Student: The target is the flagellar secretion chaperone FliS from Betaproteobacteria: MFTTTLQPIEQYRQVGTATAVSQADPHRLVSLLFDGAIAAVLQARHAVLTGDIATKAAMVSKAMRIIDEGLKASLESRGDPALEENLRSLYEHMVSRLFIANLHNSEVPLTEVARLLGDLRSAWAQIAPKQEAAHADLHA

The starting antibody Fv is: VH: QVQLVQSGAEVKKPGASVKVSCKAFGYTFTEYFTHWVRQAPGQGLEWVGWILPSIDLQNYAQKFQGRVTMTRDTSISTAYMELSRLRSDDTAVYYCARSPNYDSPFDIWGQGTMVTVSS VL: DIQMTQSPSSVSASVGDRVTIACRASESIGNNLNWYQQRPGKAPQLLIVAASNLQSGVPSRFSGSGSGTDFTLTINSLQPEDFATYYCQQYDLYLYTFGGGTKLEIK

The predicted pose of the binder on its target:
């Protein structure tokens, strides 16, 4: 289970840099959090549609943790208070929708959250092209 | 050197389980998805699933749901795939591969692990 | 599930020939298609990303084209090392599907 927020991850990066052991790039870590949350929500939706209550509960819980402990926590270091508050509200909305989906065993809020996360992930991918290009070279 | 190194060949009887390992070198294991792909003799490639090691999340192809379990040990940068209730048609080379994102190609592949299931 | 159909299943050609391999998706996948080369006894290697983008280190005689449902891998002026099996791969919503492969044999 990924329980580390970006704030603790940034502290790890500072320590890792001092020891010359590389830690994951902060932009990449947020990308992985988006991917993890979306994948968990889609698995939960599939579980709802197939009647798999245990998997639905597990995947909803995982998605809520990734959003609340990872994505939401990452907002503290951005330096734009209005944007941070808007994103925080959106993340809190998503967590509330996931809770409702779990409580009512409903796929509709899961579809909504997956779409919102997808939009945010797409926007996030466009913000740091130079960092993305450096990691793209590692894809070779 | 970026590479994936897999465990050695396995011979199993029908009904048994097999666990194949895949150790990552030269990159930060938790930054990448790790995929498993198999290839039966003379046949094409078949995607089995992925694991995202940083958050211990898996996604399996429907065909393998209920028989495959993917795990990892981040302290040794190693991914595992366990396939249970083996059948003769599970005989294949099993590859691990990485991708940086869910929508990215597999840029580095392991050498493959031959799993033979014979009665 | 999206189905990927490759054609032909095999092709015989000579060094210096131009070869074209096709891949068709059962529904539109935009440009979410990759190509891999697998030499006998070896793991696959990435050739082309997102339908048309050559992977770093891949010779320029390889090219990819297409979008939507129909995709093509072209090899200009075949070399001895190009005799291998080629696979297309689509990705969508965290799932992956390979085509059946096209075996390129020496004539």
């Amino acid at each position: 289970m990924f329980t580390t927020t970006l704030q603790p991850i940034e502290q790890y990066r500072q320590v890792g840099t001092a020891t010359a052991v590389s830690q994951a790039d902060p932009h990449r870590l947020v990308s992985l959090l988006f991917d993890g949350a979306i994948a968990a929500v889609l698995q939960a939706r599939h579980a709802v549609l197939t009647g798999d209550i245990a998997t639905k509960a597990a995947m909803v819980s995982k998605a809520m943790r990734i959003i609340d402990e990872g994505l939401k926590a990452s907002l503290e270091s951005r330096g734009d208070p209005a944007l941070e508050e808007n994103l925080r509200s959106l993340y809190e909305h998503m967590v509330s929708r996931l809770f409702i989906a779990n409580l009512h065993n409903s796929e509709v809020p899961l579809t909504e959250v997956a779409r919102l996360l997808g939009d945010l992930r797409s926007a996030w991918a466009q913000i740091a092209p130079k960092q993305e290009a450096a990691h793209a070279d590692l894809h070779a | 050197q970026v590479q994936l190194v897999q465990s050695g060949a396995e011979v199993k009887k029908p009904g048994a389980s097999v666990k194949v390992s895949c150790k990552a070198f030269g990159y930060t294991f938790t930054e990448y998805f790790t995929h498993w792909v198999r290839q039966a003799p003379g046949q094409g490639l078949e995607w089995v699933g992925w694991i995202l090691p940083s958050i211990d999340l898996q996604n399996y192809a429907q065909k393998f749901q209920g028989r495959v379990t993917m795990t990892r040990d981040t302290s040794i940068s190693t991914a595992y795939m366990e396939l249970s209730r083996l059948r003769s048609d599970d005989t294949a080379v099993y590859y691990c591969a990485r991708s940086p994102n869910y929508d990215s190609p597999f840029d580095i592949w392991g050498q493959g692990t031959m799993v033979t299931v014979s009665s | 599930d999206i189905q990927m159909t490759q054609s032909p299943s095999s092709v015989s050609a000579s060094v210096g020939d131009r070869v074209t391999i096709a891949c068709r998706a059962s529904e539109s996948i935009g440009n979410n298609l990759n190509w891999y080369q697998q030499r006998p006894g070896k793991a696959p290697q990435l050739l082309i990303v997102a339908a048309s983008n050559l992977q770093s280190g891949v010779p320029s005689r390889f090219s990819g084209s297409g979008s939507g449902t129909d995709f093509t891998l072209t090899i200009n002026s075949l070399q001895p090392e190009d005799f291998a099996t080629y696979y297309c791969q689509q990705y969508d919503l965290y799932l992956y599907t390979f085509g059946g492969g096209t075996k390129l044999e020496i004539k």

Where does it sit?

Tutor: On a mostly helical surface, where target Leu32, Gly36 and Ala39 lie among charged Arg28, Asp35 and Lys62. All structures and binding changes here are computed predictions, not measurements. H: and L: mark the antibody's heavy and light chains, unprefixed residues are the target's, and each chain is numbered sequentially. The parent is the best design so far.

Student: Does H:glutamate 31 to serine make the binder less effective?

Tutor: Yes, far less, by prediction. In CDR-H1, H:Glu31 packs against Ala24, hydrogen-bonds to Asp25's backbone and forms a salt bridge with Arg28. The mutant has no reliable pose; serine may be too short to replace those contacts.

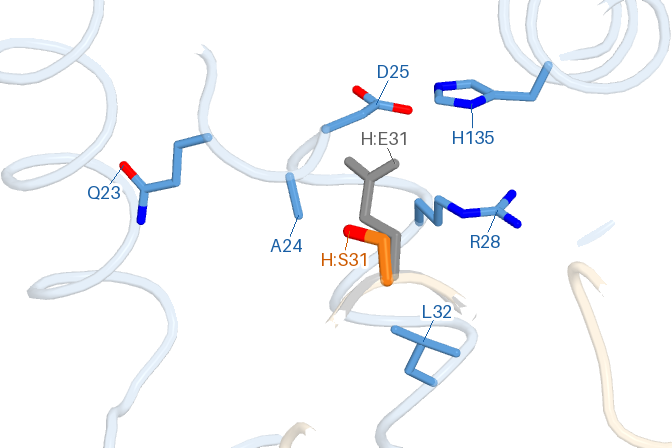
H:glutamate 31 to serine near Ala24 and Arg28, overlaid on the parent's pose, with the old side chain gray, the new orange and target residues blue. Dashes in these pictures mark polar contacts in a single prediction; the text goes by what most predictions agree on, which may be fewer bonds.

Student: What would you anticipate from H:leucine 52 to glutamate?

Tutor: A steep predicted decline. H:Leu52 in CDR-H2 grazes Leu32 and Gly36, and the mutant cannot be placed confidently. That nonpolar patch probably offers a charge no compensation for shedding water.

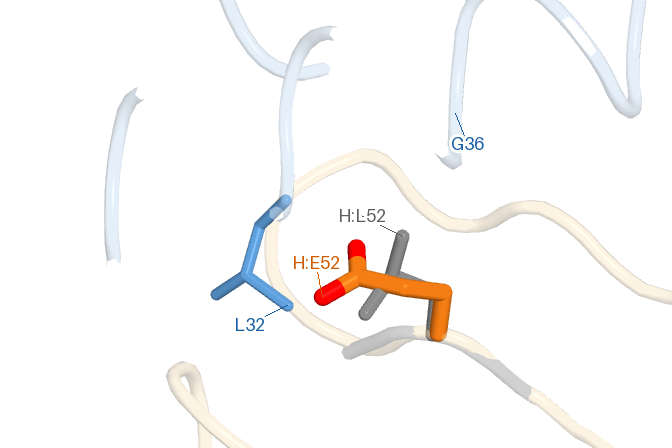
H:leucine 52 to glutamate, overlaid beside Leu32 and Gly36.

Student: Does H:glutamate 31 to tyrosine, with H:leucine 52 to arginine, impair binding?

Tutor: Yes, severely in the model, leaving no dependable pose. The pair removes the Arg28 salt bridge and puts a charge near Leu32; either could be responsible.

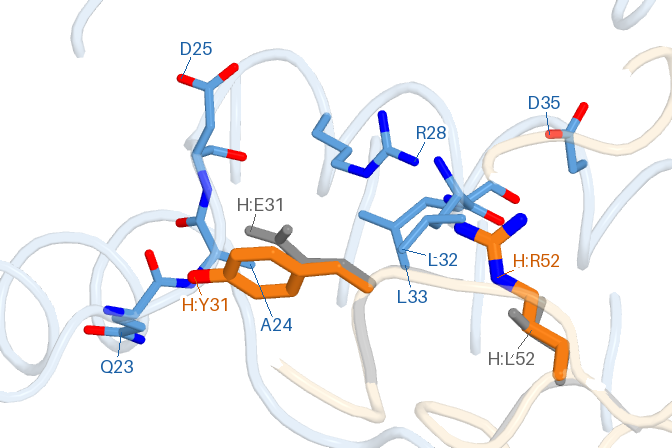
H:glutamate 31 to tyrosine and H:leucine 52 to arginine, overlaid near Arg28 and Leu32.

Student: Is H:glutamate 31 to tryptophan plus H:phenylalanine 33 to isoleucine stronger or weaker than the parent?

Tutor: It is predicted to be much weaker. The acid facing Arg28 and the ring against Asp35 both go. The pose is uncertain, and their effects cannot be separated.

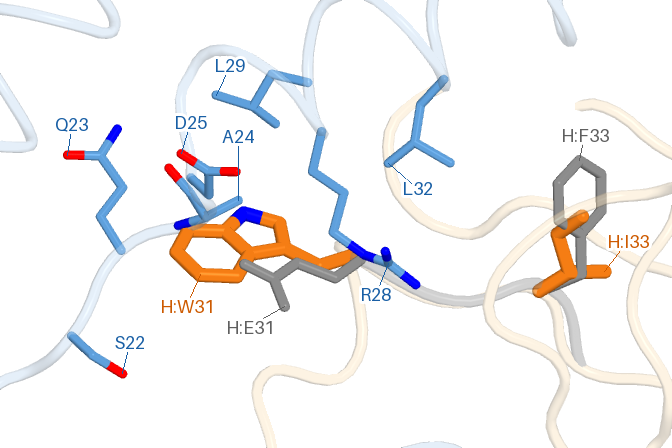
H:glutamate 31 to tryptophan and H:phenylalanine 33 to isoleucine, overlaid near Arg28 and Leu32.

Student: Does H:proline 100 to serine leave binding unchanged?

Tutor: No, predicted binding plunges, with no settled pose. H:Pro100 in CDR-H3 hydrogen-bonds to Arg28 through its backbone. Serine could too, so proline's rigidity may be what matters.

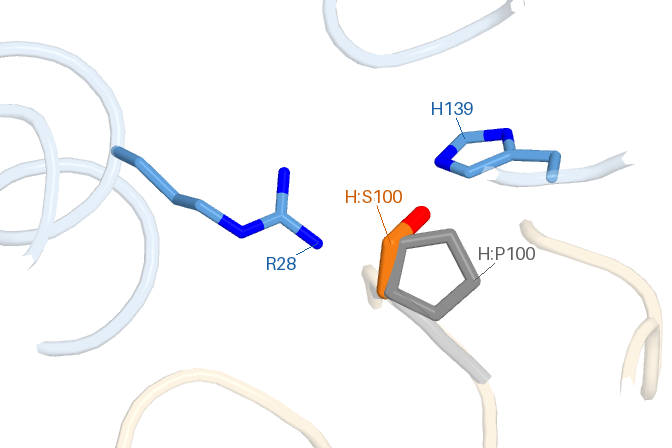
H:proline 100 to serine, overlaid near Arg28 and His139.

Student: Do H:aspartate 56 to phenylalanine and H:proline 100 to threonine make it less effective?

Tutor: Yes, drastically, as modelled. The parent's residues make backbone hydrogen bonds to Lys62 and Arg28 respectively, while the mutant lacks a trustworthy placement. Altered loop shapes are a possible cause.

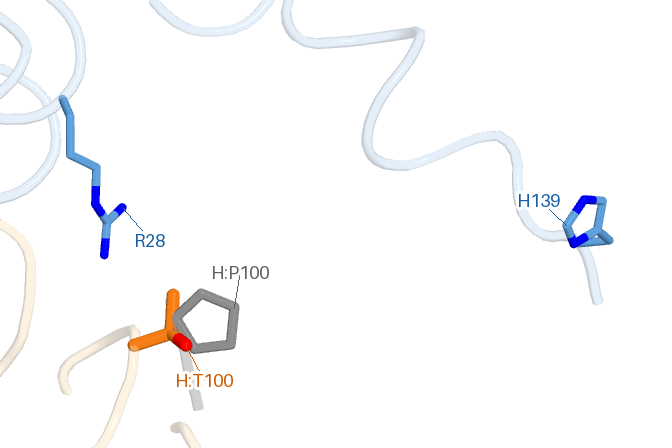
H:proline 100 to threonine, with Arg28 and His139.

Student: What should I expect from H:phenylalanine 33 to threonine with H:arginine 98 to tyrosine?

Tutor: A large computed decline, without a clear pose. The ring against Asp35 disappears. H:Arg98 has no consistent target contact, though it might support CDR-H3 from its base.

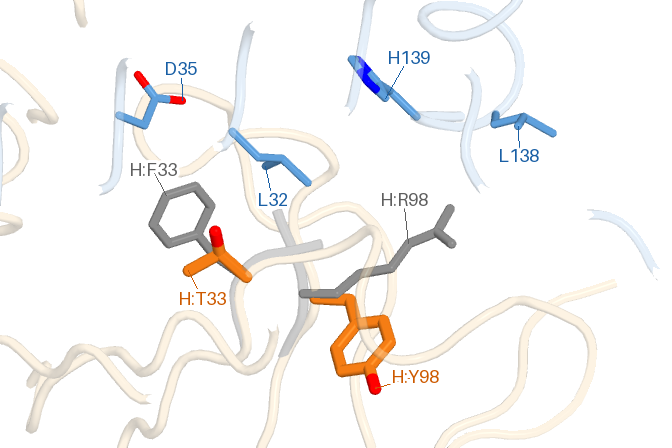
H:phenylalanine 33 to threonine and H:arginine 98 to tyrosine, overlaid near Asp35 and His139.

Student: Does H:phenylalanine 33 to tyrosine impair binding?

Tutor: Yes, predicted binding suffers greatly, and the pose becomes unreliable. Only a hydroxyl is added, suggesting that the ring's position against Asp35 tolerates little extra size or polarity.

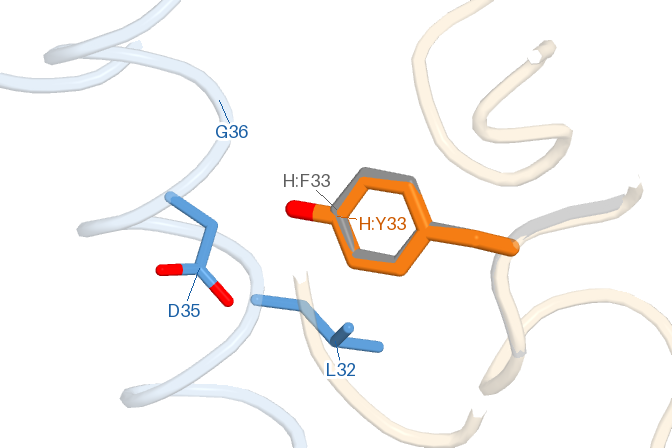
H:phenylalanine 33 to tyrosine, overlaid beside Leu32, Asp35 and Gly36.

Student: Stronger or weaker with H:tyrosine 32 to leucine and H:glutamine 58 to tyrosine?

Tutor: Far weaker, the model says. H:Tyr32 brushes Arg28, and H:Gln58 makes a backbone hydrogen bond to Gln43. With no firm mutant pose, these contacts don't reveal which mutation hurts.

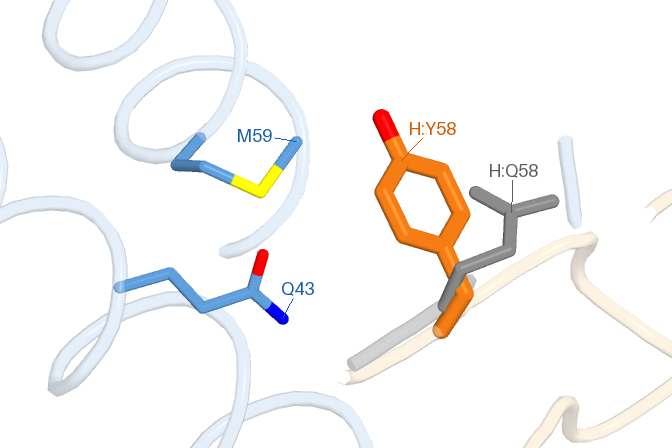
H:glutamine 58 to tyrosine, overlaid near Gln43 and Met59.

Student: Is binding unchanged by H:isoleucine 55 to threonine?

Tutor: No, it is predicted to fall sharply. H:Ile55 rests against Gly36, and its backbone bonds to Lys62; the mutant's placement is uncertain. Glycine leaves the helix surface exposed, which may suit a nonpolar side chain better than a hydroxyl.

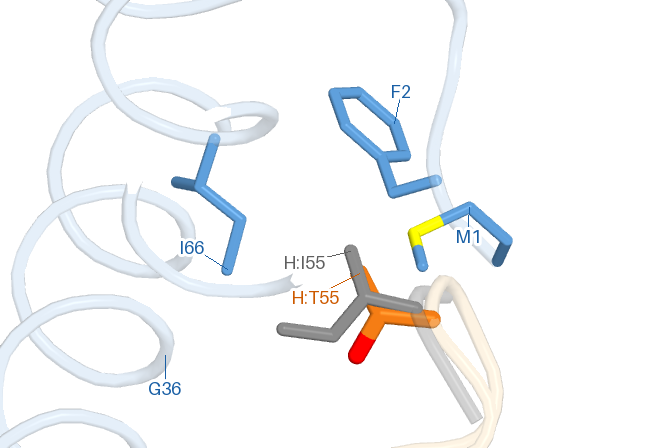
H:isoleucine 55 to threonine, overlaid near Gly36 and Ile66.

Student: Does H:serine 54 to lysine make it less effective?

Tutor: Yes, much less in the prediction, with no credible pose. H:Ser54 just reaches Leu32, presumably a poor neighbour for a long, charged side chain. The starting design remains the parent.

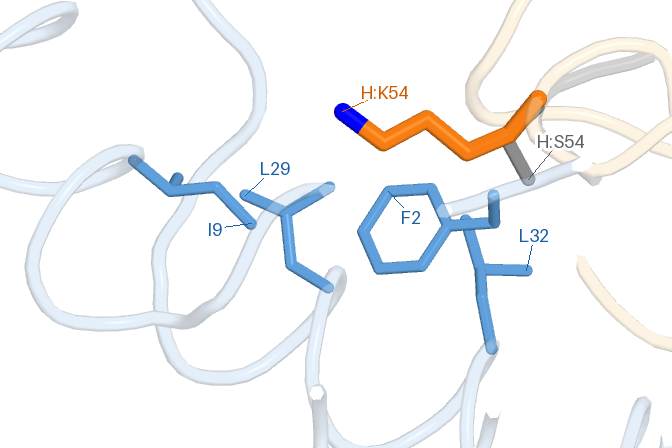
H:serine 54 to lysine, overlaid near Leu29 and Leu32.

Student: What would you anticipate from H:tyrosine 102 to arginine?

Tutor: A predicted improvement, making this the parent. H:Tyr102 in CDR-H3 lies against Asp35 and Arg121; arginine loses that packing and sits near Arg121's like charge, which doesn't explain a gain. The pose shifts, however, and H:Asn59 now meets Gln43, which may contribute.

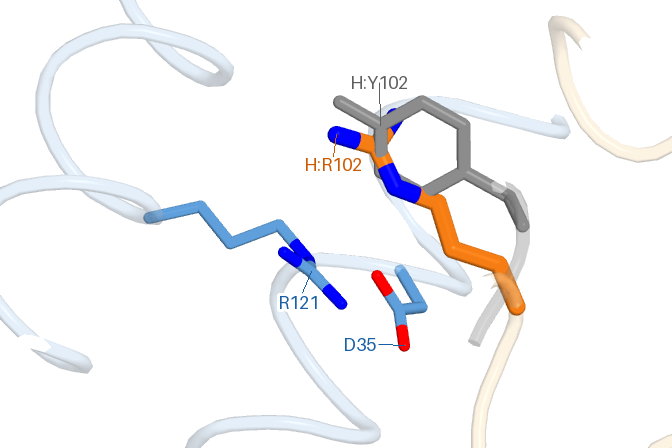
H:tyrosine 102 to arginine, with Asp35 and Arg121.

Student: Does H:serine 54 to leucine, with H:arginine 102 to tyrosine, impair binding?

Tutor: No, modelled binding improves, and both carry forward. H:Tyr102 regains Asp35 and Arg121. The pose shifts again, and H:Glu31 loses its Asp25 bond and its packing against Arg28. Only H:Leu54 now differs from the start, so it accounts for the net gain over that design. Neither the parent's serine nor this leucine touches the target steadily, leaving the reason unclear.

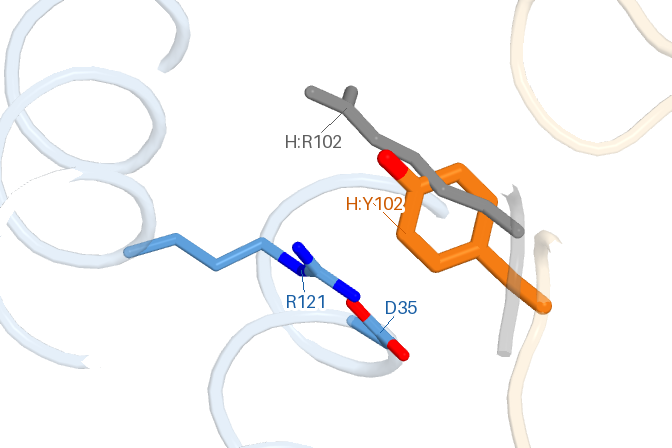
H:arginine 102 to tyrosine, with Asp35 and Arg121.

Student: Is H:aspartate 56 to lysine stronger or weaker than this parent?

Tutor: Weaker, by prediction, so it is dropped. The backbone bond to Lys62 survives, but the pose moves. Repulsion between the two lysines is a plausible cause.

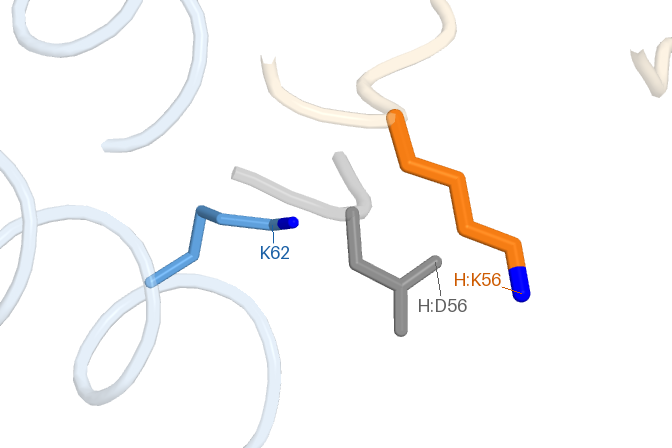
H:aspartate 56 to lysine, with Lys62.

Student: Do H:glutamate 31 to asparagine and H:isoleucine 55 to valine leave binding unchanged?

Tutor: No, computed binding rises, and this becomes the parent. H:Asn31 trades contact with Leu29 for Ala24 and keeps the backbone bond to Arg28, so an acid is not essential here. H:Val55 gives up Gly36 but retains the parent's Ile66 packing and Lys62 backbone bond. Valine resembles threonine in shape, hinting that polarity was threonine's problem. Neither mutation can be credited alone.

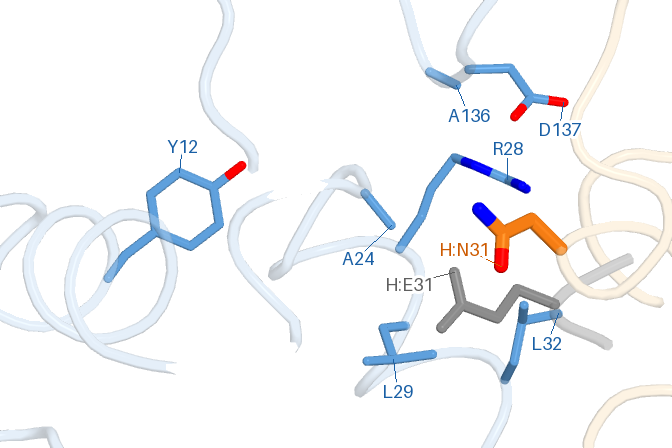
H:glutamate 31 to asparagine, with Ala24, Arg28 and Leu29.

Student: Do H:phenylalanine 33 to asparagine and H:leucine 52 to aspartate make it less effective?

Tutor: Yes, far less, as predicted. H:Phe33 now presses on Leu32 and Asp35, while H:Leu52 skims Leu32 and Gly36. The mutant has no convincing pose, perhaps because polar groups cover this patch poorly.

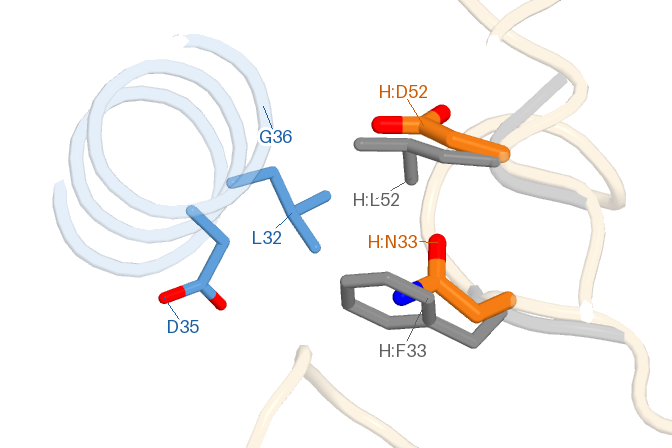
H:phenylalanine 33 to asparagine and H:leucine 52 to aspartate, overlaid near Leu32, Asp35 and Gly36.

Student: What would you expect from H:glycine 26 to aspartate with L:tyrosine 94 to histidine?

Tutor: A predicted decline, so the parent stays. L:Tyr94 in CDR-L3 hydrogen-bonds to Asp35 and lies across it, Ile38, Ala39 and Leu42; the smaller histidine merely grazes Leu42. H:Asp26 loses glycine's faint touch on Ala140, and H:Leu54 loses a contact it has with Leu29 in this parent. The missing tyrosine packing seems the likeliest cause, but it is not isolated.

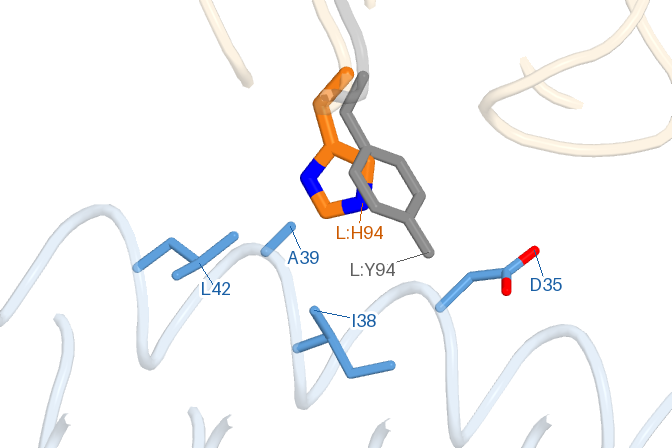
L:tyrosine 94 to histidine near Asp35, Ile38, Ala39 and Leu42, with the parent overlaid on the mutant's pose.

Student: Which design is best overall?

Tutor: The one with H:Asn31, H:Leu54 and H:Val55, confidently posed and predicted to bind far better than the start: VH: QVQLVQSGAEVKKPGASVKVSCKAFGYTFTNYFTHWVRQAPGQGLEWVGWILPLVDLQNYAQKFQGRVTMTRDTSISTAYMELSRLRSDDTAVYYCARSPNYDSPFDIWGQGTMVTVSS VL: DIQMTQSPSSVSASVGDRVTIACRASESIGNNLNWYQQRPGKAPQLLIVAASNLQSGVPSRFSGSGSGTDFTLTINSLQPEDFATYYCQQYDLYLYTFGGGTKLEIK

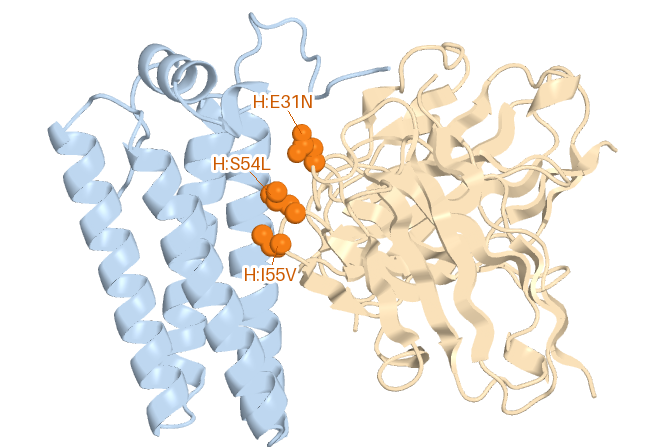
The final complex, with the target pale blue, the binder pale orange and side chains differing from the start as orange spheres.

Student: What does this target want from a binder?

Tutor: The predictions favor nonpolar cover for its helices. In the final model, H:Leu54 meets Leu29, Leu32 and Leu33, H:Val55 meets Ile66, and H:Trp50 and H:Leu57, both unvaried, cover Ala39. They also favor aromatic rings around Asp35: H:Phe33, L:Tyr94 and H:Tyr102, although arginine at that last position beats tyrosine in the starting background.

Backbone hydrogen bonds link H:Asn31 and H:Pro100 to Arg28, H:Val55 and H:Asp56 to Lys62, and H:Gln58 to Gln43. The predictions argue against charge replacing H:Leu52, lysine at H:54 or H:56, a hydroxyl at H:33 or H:55, and giving up H:Pro100.